Scientist: The target is an LXG domain-containing protein from Secundilactobacillus, possibly just one domain of it: MKPNNMASYLPVLTQIIENTDKTGGEMNADFEQLRQAIDQDQVAGLGTETLTTIKATFQKGTDTYTQNLNQLQQASVPVRILGKHKQLVSAYRNYAEACQAMVNAIDPEQQTVDVEAFDTSEHEQENMMEKVTNAAQRIMATVM

The starting binder is a nanobody: EVQLVESGGGLVQAGGSLRLSCVASGIIFSSNLMAWYRQPPGNERDWVATILAKFPYYADSVKGRFTVSRDNAKNTLYLQMNSLEPEDTATYYCWDKEHNIWGQGTLVTVSS

Structure prediction before any mutation:
Amino acid sequence: MKPNNMASYLPVLTQIIENTDKTGGEMNADFEQLRQAIDQDQVAGLGTETLTTIKATFQKGTDTYTQNLNQLQQASVPVRILGKHKQLVSAYRNYAEACQAMVNAIDPEQQTVDVEAFDTSEHEQENMMEKVTNAAQRIMATVM
Amino acid sequence: EVQLVESGGGLVQAGGSLRLSCVASGIIFSSNLMAWYRQPPGNERDWVATILAKFPYYADSVKGRFTVSRDNAKNTLYLQMNSLEPEDTATYYCWDKEHNIWGQGTLVTVSS
């Protein structure tokens, strides 16, 4: 374990990664239900109440990711990892924005999903989470 | 009180494999950050791998050869070590960040 300024940074990184994983897990059932309905062209069959609930679940998760981004932006960052931290912040911001785009693709009142926007947001989430993981790896290799 | 106990070390020929275990007692072994370190003879303790939630992280020297994982039901952290090299010879320690505790270590010797 590196010097004290690194020790104060590690709890922030740890909390962000743990919370991101937990939040994704909490949305997984609703995501699978909606994904299946999209793939079967049965989104309207879910109904307004179900789509409203799914959208709310995704919005809650996205709000948590936005809070995590704010914590990363406010963190005290050792000079040795400043560049790596900026890469983490940038990747995490893009991840949170992709998550919001997925929420915005769901229209419970019309009982529709913008499938192109939803699929694009899903791919972007995957790409950005890979970048988050890679940035976290580079930080871990420095602070551990 | 929390304790970590490593096991699975031993003597192995280069190119061989070992699986190390680290059993935790006195805690619920969940999403906490846990890590493997190693101390080669006469050298400082070096980071090997970390698991944080479901996400593993590796030192460059072991990436692609070692796999860290955990089984929360068994309160056990694992390190699968493949394609072992003599340079992997070290005492391996597990570490729990939340309690800042170390195990006693398990010796791995890789012979050429």
């Amino acid at each position: 374990m590196k010097p004290n300024n690194m020790a104060s940074y590690l709890p922030v990184l740890t909390q962000i990664i743990e919370n991101t994983d937990k939040t994704g897990g909490e949305m997984n059932a609703d995501f699978e239900q909606l994904r299946q309905a999209i793939d079967q062209d049965q989104v309207a069959g879910l109904g307004t109440e179900t789509l409203t609930t799914i959208k709310a679940t995704f919005q809650k998760g996205t709000d948590t990711y936005t809070q995590n981004l704010n914590q990363l932006q406010q963190a005290s960052v050792p000079v040795r990892i400043l560049g790596k931290h900026k890469q983490l912040v940038s990747a995490y911001r893009n991840y949170a924005e992709a998550c919001q785009a997925m929420v915005n693709a769901i229209d419970p009142e019309q009982q529709t999903v913008d499938v192109e926007a939803f699929d694009t947001s899903e791919h972007e989430q995957e790409n950005m989470m890979e970048k988050v993981t890679n940035a976290a790896q580079r930080i871990m290799a420095t602070v551990m | 009180e929390v304790q970590l106990v490593e096991s699975g070390g031993g003597l192995v020929q280069a190119g061989g494999s070992l699986r190390l275990s680290c059993v935790a007692s006195g805690i619920i072994f969940s999403s906490n950050l846990m890590a493997w370190y190693r101390q080669p003879p006469g050298n400082e303790r070096d980071w090997v791998a970390t698991i944080l939630a479901k996400f593993p992280y590796y030192a460059d020297s072991v990436k692609g050869r070692f796999t860290v994982s955990r089984d929360n039901a068994k309160n056990t952290l694992y390190l699968q070590m493949n394609s072992l090299e003599p340079e992997d010879t070290a005492t391996y320690y597990c570490w729990d960040k939340e309690h800042n505790i170390w195990g006693q270590g398990t010796l791995v010797t890789v012979s050429s």

Where does it sit?

Colleague: On a mostly helical surface, spanning target residues L10 to D21 and T133 to M144. Numbering runs sequentially along each chain, without an antibody scheme. All structures and binding effects here come from computation, not measurement.

Scientist: Were the binder to carry Y58S, how would it fare?

Colleague: Likely worse than the start, which remains our baseline. Either residue at this CDR2 position hydrogen-bonds to target Q137 through its backbone, so the contacts don't explain the loss.

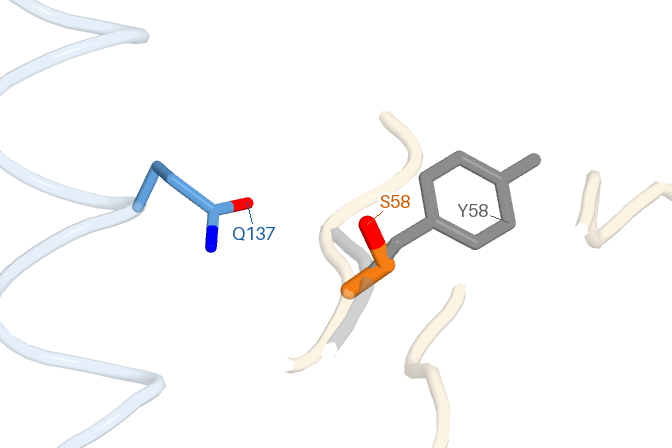
Y58S beside target Q137, with the old side chain gray, the new one orange and the target blue. Here and below, any dashes link polar atoms that lie close in one sampled model; some don't hold up in repeat predictions, and the text doesn't count them.

Scientist: Is binding impaired by K97H?

Colleague: Not at all; it's predicted to improve, and this becomes the baseline. Both side chains rest against target L10 from CDR3. A compact, mostly neutral ring may suit that leucine better than charged lysine does.

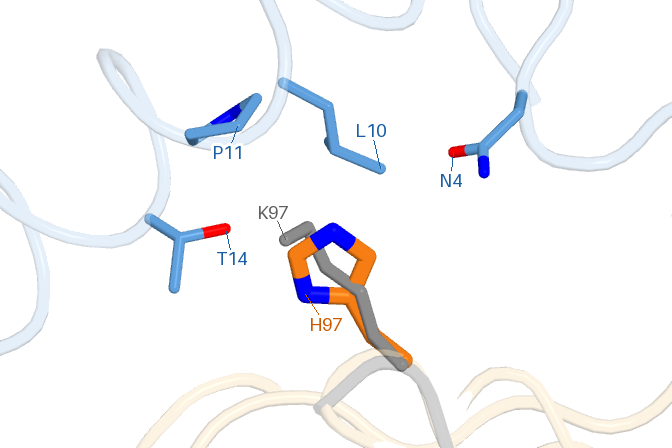
K97H near target L10, P11 and T14.

Scientist: With Y57F, would the binder hold on more firmly?

Colleague: No, likely about as firmly, so the baseline stands. Either ring in CDR2 meets target A136, Q137 and M140, suggesting the hydroxyl adds little.

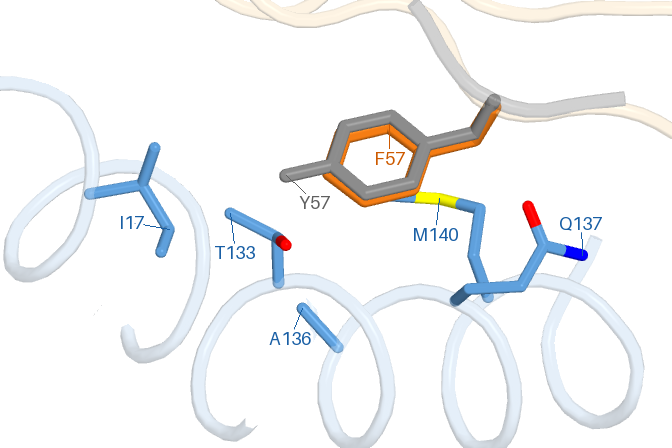
Y57F near target A136, Q137 and M140.

Scientist: Which way does L52V/K54R/Y57F shift affinity?

Colleague: Likely upward, and all three CDR2 substitutions join the baseline. V52 still touches target T14 and I17, while R54 keeps the salt bridge to target D21 without lysine's packing. F57 adds target I17, and binder K63 reaches target Q137. The fit may be snugger, but no single substitution can take the credit.

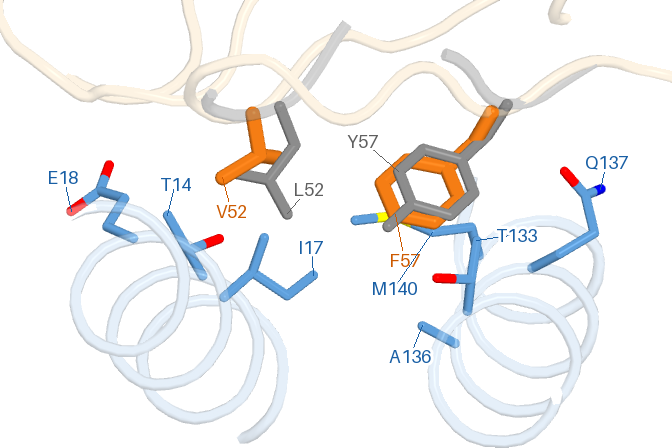
Y57F and L52V near target T14, I17 and M140.

Scientist: Any binding penalty from F57L/Y58S/W95M?

Colleague: Yes, a large predicted one. L57 loses target I17 and A136, and M95 in CDR3 gives up target M144, though S58 keeps its backbone bond. Binder H97 trades target L10 for M144. Removing three aromatic side chains probably leaves the hydrophobic surface poorly covered.

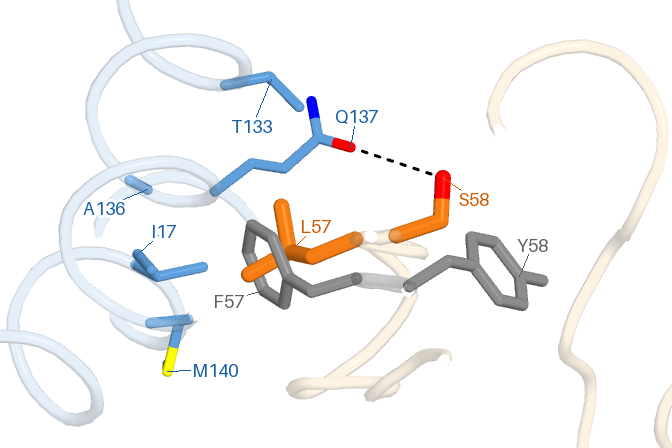
F57L and Y58S near target I17, Q137 and M140.

Scientist: How would a design with S31T compare with the baseline?

Colleague: Likely on par, and it isn't kept. Serine in CDR1 lies against target E18, whereas threonine only grazes it here, apparently at little cost.

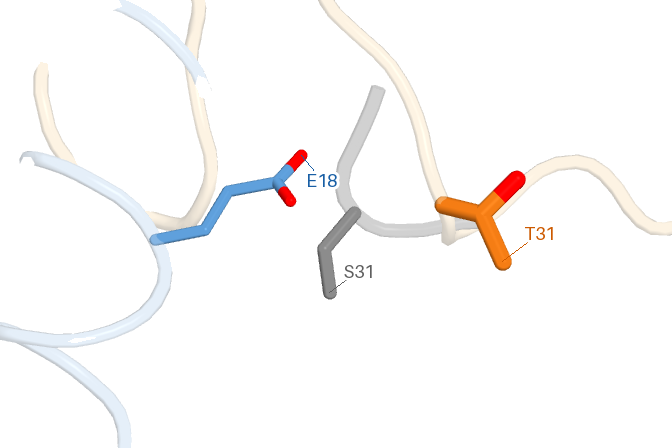
S31T beside target E18.

Scientist: Does V52H/A53K/H97Y impair binding?

Colleague: Yes, severely, by prediction. H52 hydrogen-bonds to target T14 and Y97 adds target V143, but K53 loses alanine's contacts with target E18 and D21. The binder shifts, and its R54 salt bridge breaks. The larger side chains may not fit the previous arrangement.

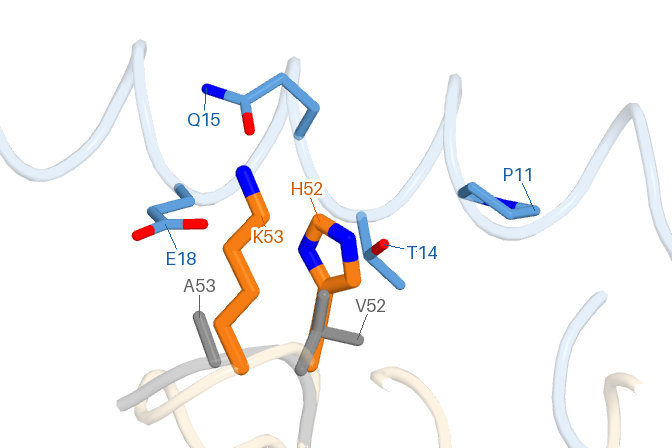
V52H and A53K near target T14, Q15 and E18, with the old binder laid onto the new pose.

Scientist: Would F57M give a firmer hold?

Colleague: No, a far weaker one is expected. Phenylalanine spans target I17, A136, Q137 and M140, and flexible methionine may be a poor replacement for its flat ring. This design can't be placed reliably, so that explanation is tentative.

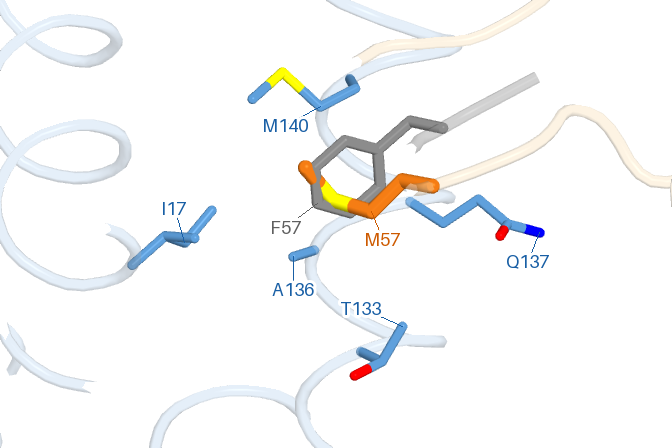
F57M with target I17, A136, Q137 and M140.

Scientist: In which direction does F57W move affinity?

Colleague: Downward; it likely drops. Tryptophan keeps phenylalanine's partners and adds a hydrogen bond to the backbone of target T133, while binder K63 leaves target Q137. The contacts don't readily explain the drop, though the larger ring may fit less comfortably.

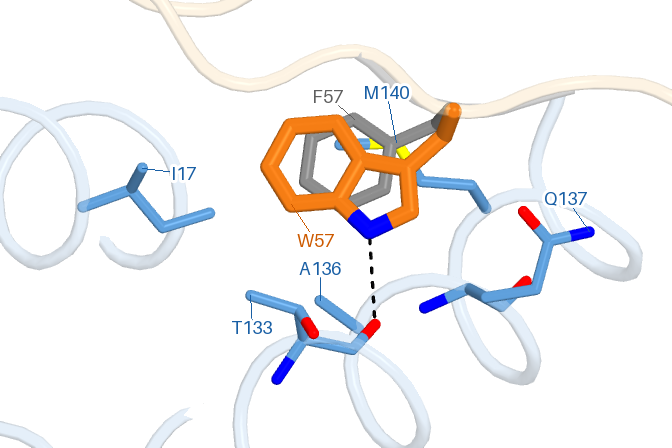
F57W near target I17, T133 and M140.

Scientist: Is there a binding cost to L33I/A53N/F55L?

Colleague: Yes, a heavy one is predicted. I33 in CDR1 adds target T14, but in CDR2, N53 loses target D21 and V52 loses target I17. L55 still touches both of those. Looser CDR2 packing could be responsible, though the substitutions' effects can't be separated.

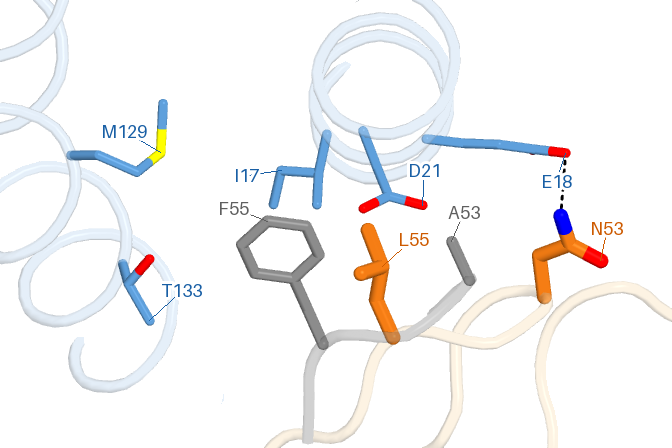
F55L and A53N near target I17, E18 and D21.

Scientist: Were the binder to carry V52A, how would it do?

Colleague: Likely worse than the baseline. Valine nestles against target T14 and I17, while alanine merely brushes T14 and E18. Binder A53 gains a backbone hydrogen bond to target E18, but binder L33 loses target L10. Alanine seems too small to fill the space.

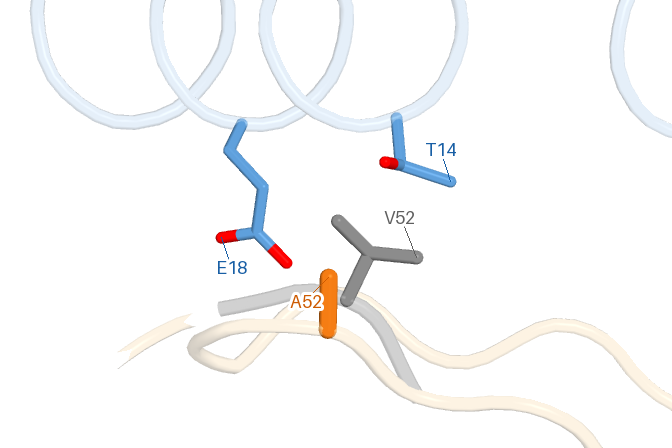
V52A near target T14 and E18, with the old binder laid onto the new pose.

Scientist: Does binding suffer with S31Q?

Colleague: No, it's predicted to be preserved, and the baseline stays. Glutamine only skims target E18, again suggesting that serine's closer contact matters little.

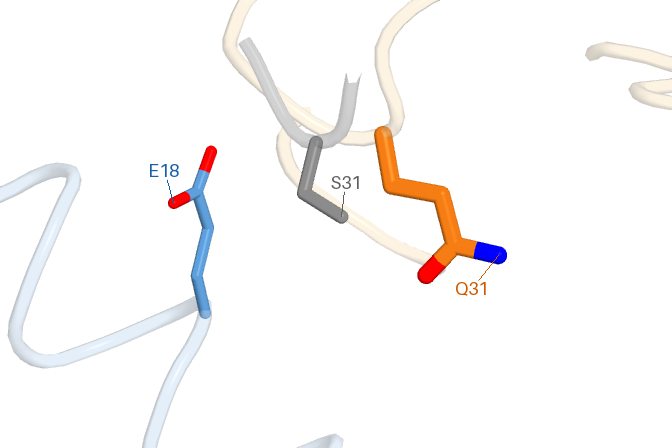
S31Q beside target E18.

Scientist: Would S31T/N32G/N100D grip the target more firmly?

Colleague: Yes, likely more firmly, making this the baseline. T31 now both touches and hydrogen-bonds to target E18, and G32 retains the backbone bond to it. Position 100 in CDR3 has no lasting target contact before or after. Since S31T alone is neutral, flexible glycine may help threonine settle, though an effect of D100 can't be excluded.

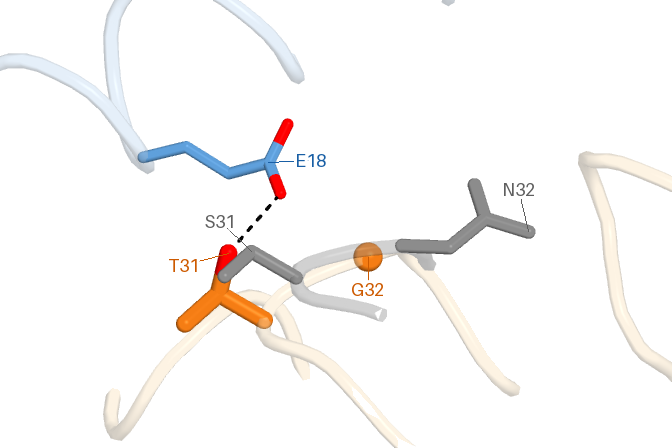
N32G and S31T beside target E18.

Scientist: Any penalty from T31I/L33V/A35M?

Colleague: Yes, a steep computed penalty. Within CDR1, I31 has no hydroxyl to offer target E18, and G32 loses its bond too. V33 trades target L10 and M140 for T14. M35 reaches target L10 and M144, but binder Y37 and W95 lose that methionine, perhaps crowded out.

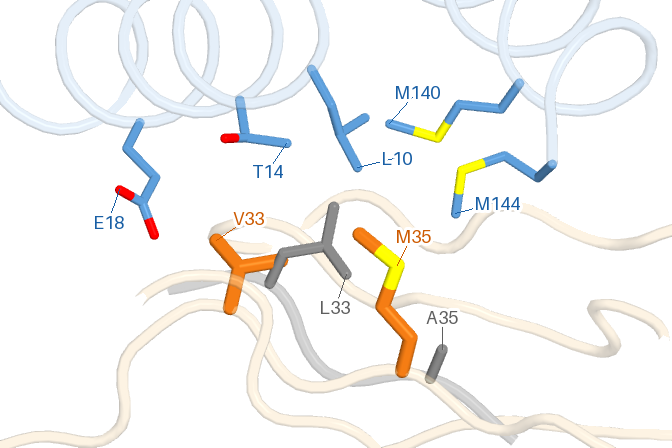
L33V and A35M near target L10, M140 and M144.

Scientist: How would V52T/F57V/H97I fare against the baseline?

Colleague: Likely far worse. Of the ring's target partners, V57 keeps only M140. T52 hydrogen-bonds to target E18 but leaves I17, and I97 adds target A7. The binder shifts and CDR1 lets go of E18, plausibly because the central hydrophobic packing has thinned.

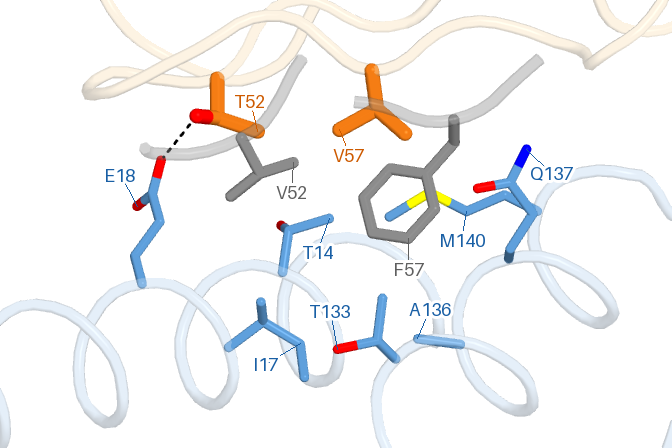
F57V and V52T near target I17, E18 and M140.

Scientist: Is binding impaired by L33V alone?

Colleague: Yes, greatly, in the prediction. Leucine bridges target L10 and M140, whereas valine touches T14 instead, and binder T31 and G32 lose their bonds to target E18. Leucine's reach appears to hold CDR1 in position.

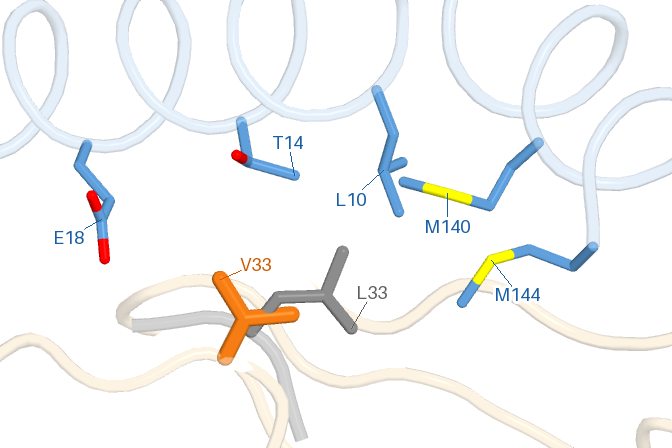
L33V near target L10, T14, E18 and M140.

Scientist: Would L33K/A35F/F57W tighten the hold?

Colleague: No, it's expected to be far looser. No dependable placement emerges, so the new contacts are unknown. Possibly a charge is unwelcome where leucine meets target L10 and M140, as is extra bulk where alanine grazes target M144. F57W is also unfavorable alone.

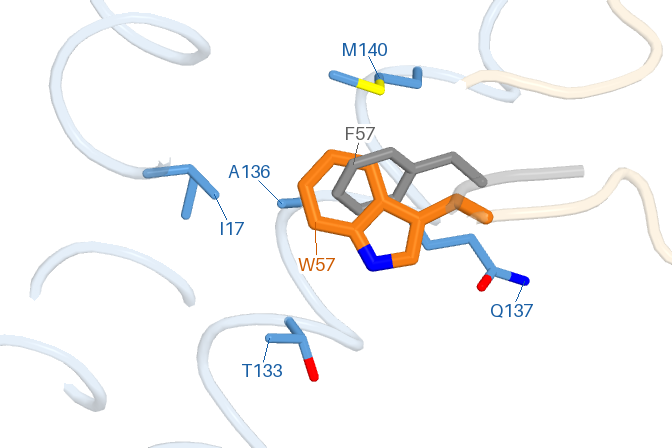
F57W with target I17, A136, Q137 and M140.

Scientist: Which design comes out best overall?

Colleague: The one carrying S31T/N32G/L52V/K54R/Y57F/K97H/N100D. It is predicted to bind far better than the start, with a confidently modelled interface: EVQLVESGGGLVQAGGSLRLSCVASGIIFSTGLMAWYRQPPGNERDWVATIVARFPFYADSVKGRFTVSRDNAKNTLYLQMNSLEPEDTATYYCWDHEHDIWGQGTLVTVSS

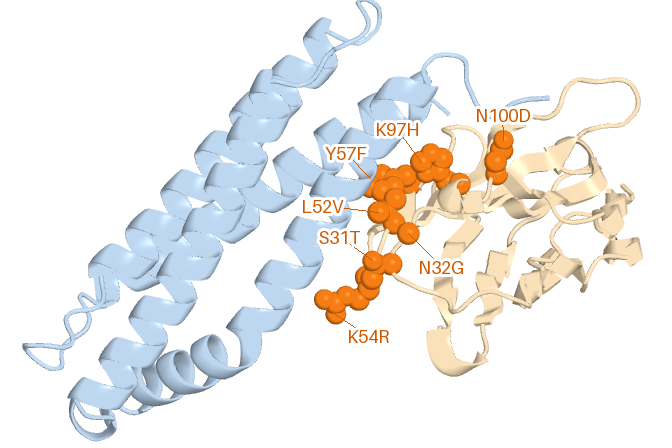
The final complex, with the target pale blue, the binder pale orange and side chains that differ from the start as orange spheres.

Scientist: So what does this target want from a binder?

Colleague: The predictions favor well-fitted hydrophobic side chains linking its two helical stretches. On the binder, that means leucine at 33, reaching target L10 and M140, and phenylalanine at 57, spanning target I17 and M140, with tyrosine comparable where tried. Position 52 suits a medium aliphatic residue such as valine. Histidine is preferred to lysine at 97, and tyrosine to serine at 58.

Binder Y37, W47 and W95 cover target M144, and binder F55 lies on target I17 and D21, though none is varied alone. The target's acidic residues take polar partners: E18 accepts hydrogen bonds from binder T31 and the G32 backbone, and D21 pairs with a positive charge at binder position 54.

The predictions argue against valine at 33, alanine at 52, and methionine or tryptophan at 57. Designs enlarging A35 or A53 also fare poorly, though always alongside other substitutions. They favor preserving the hydrophobic fit over adding a hydrogen bond at its expense.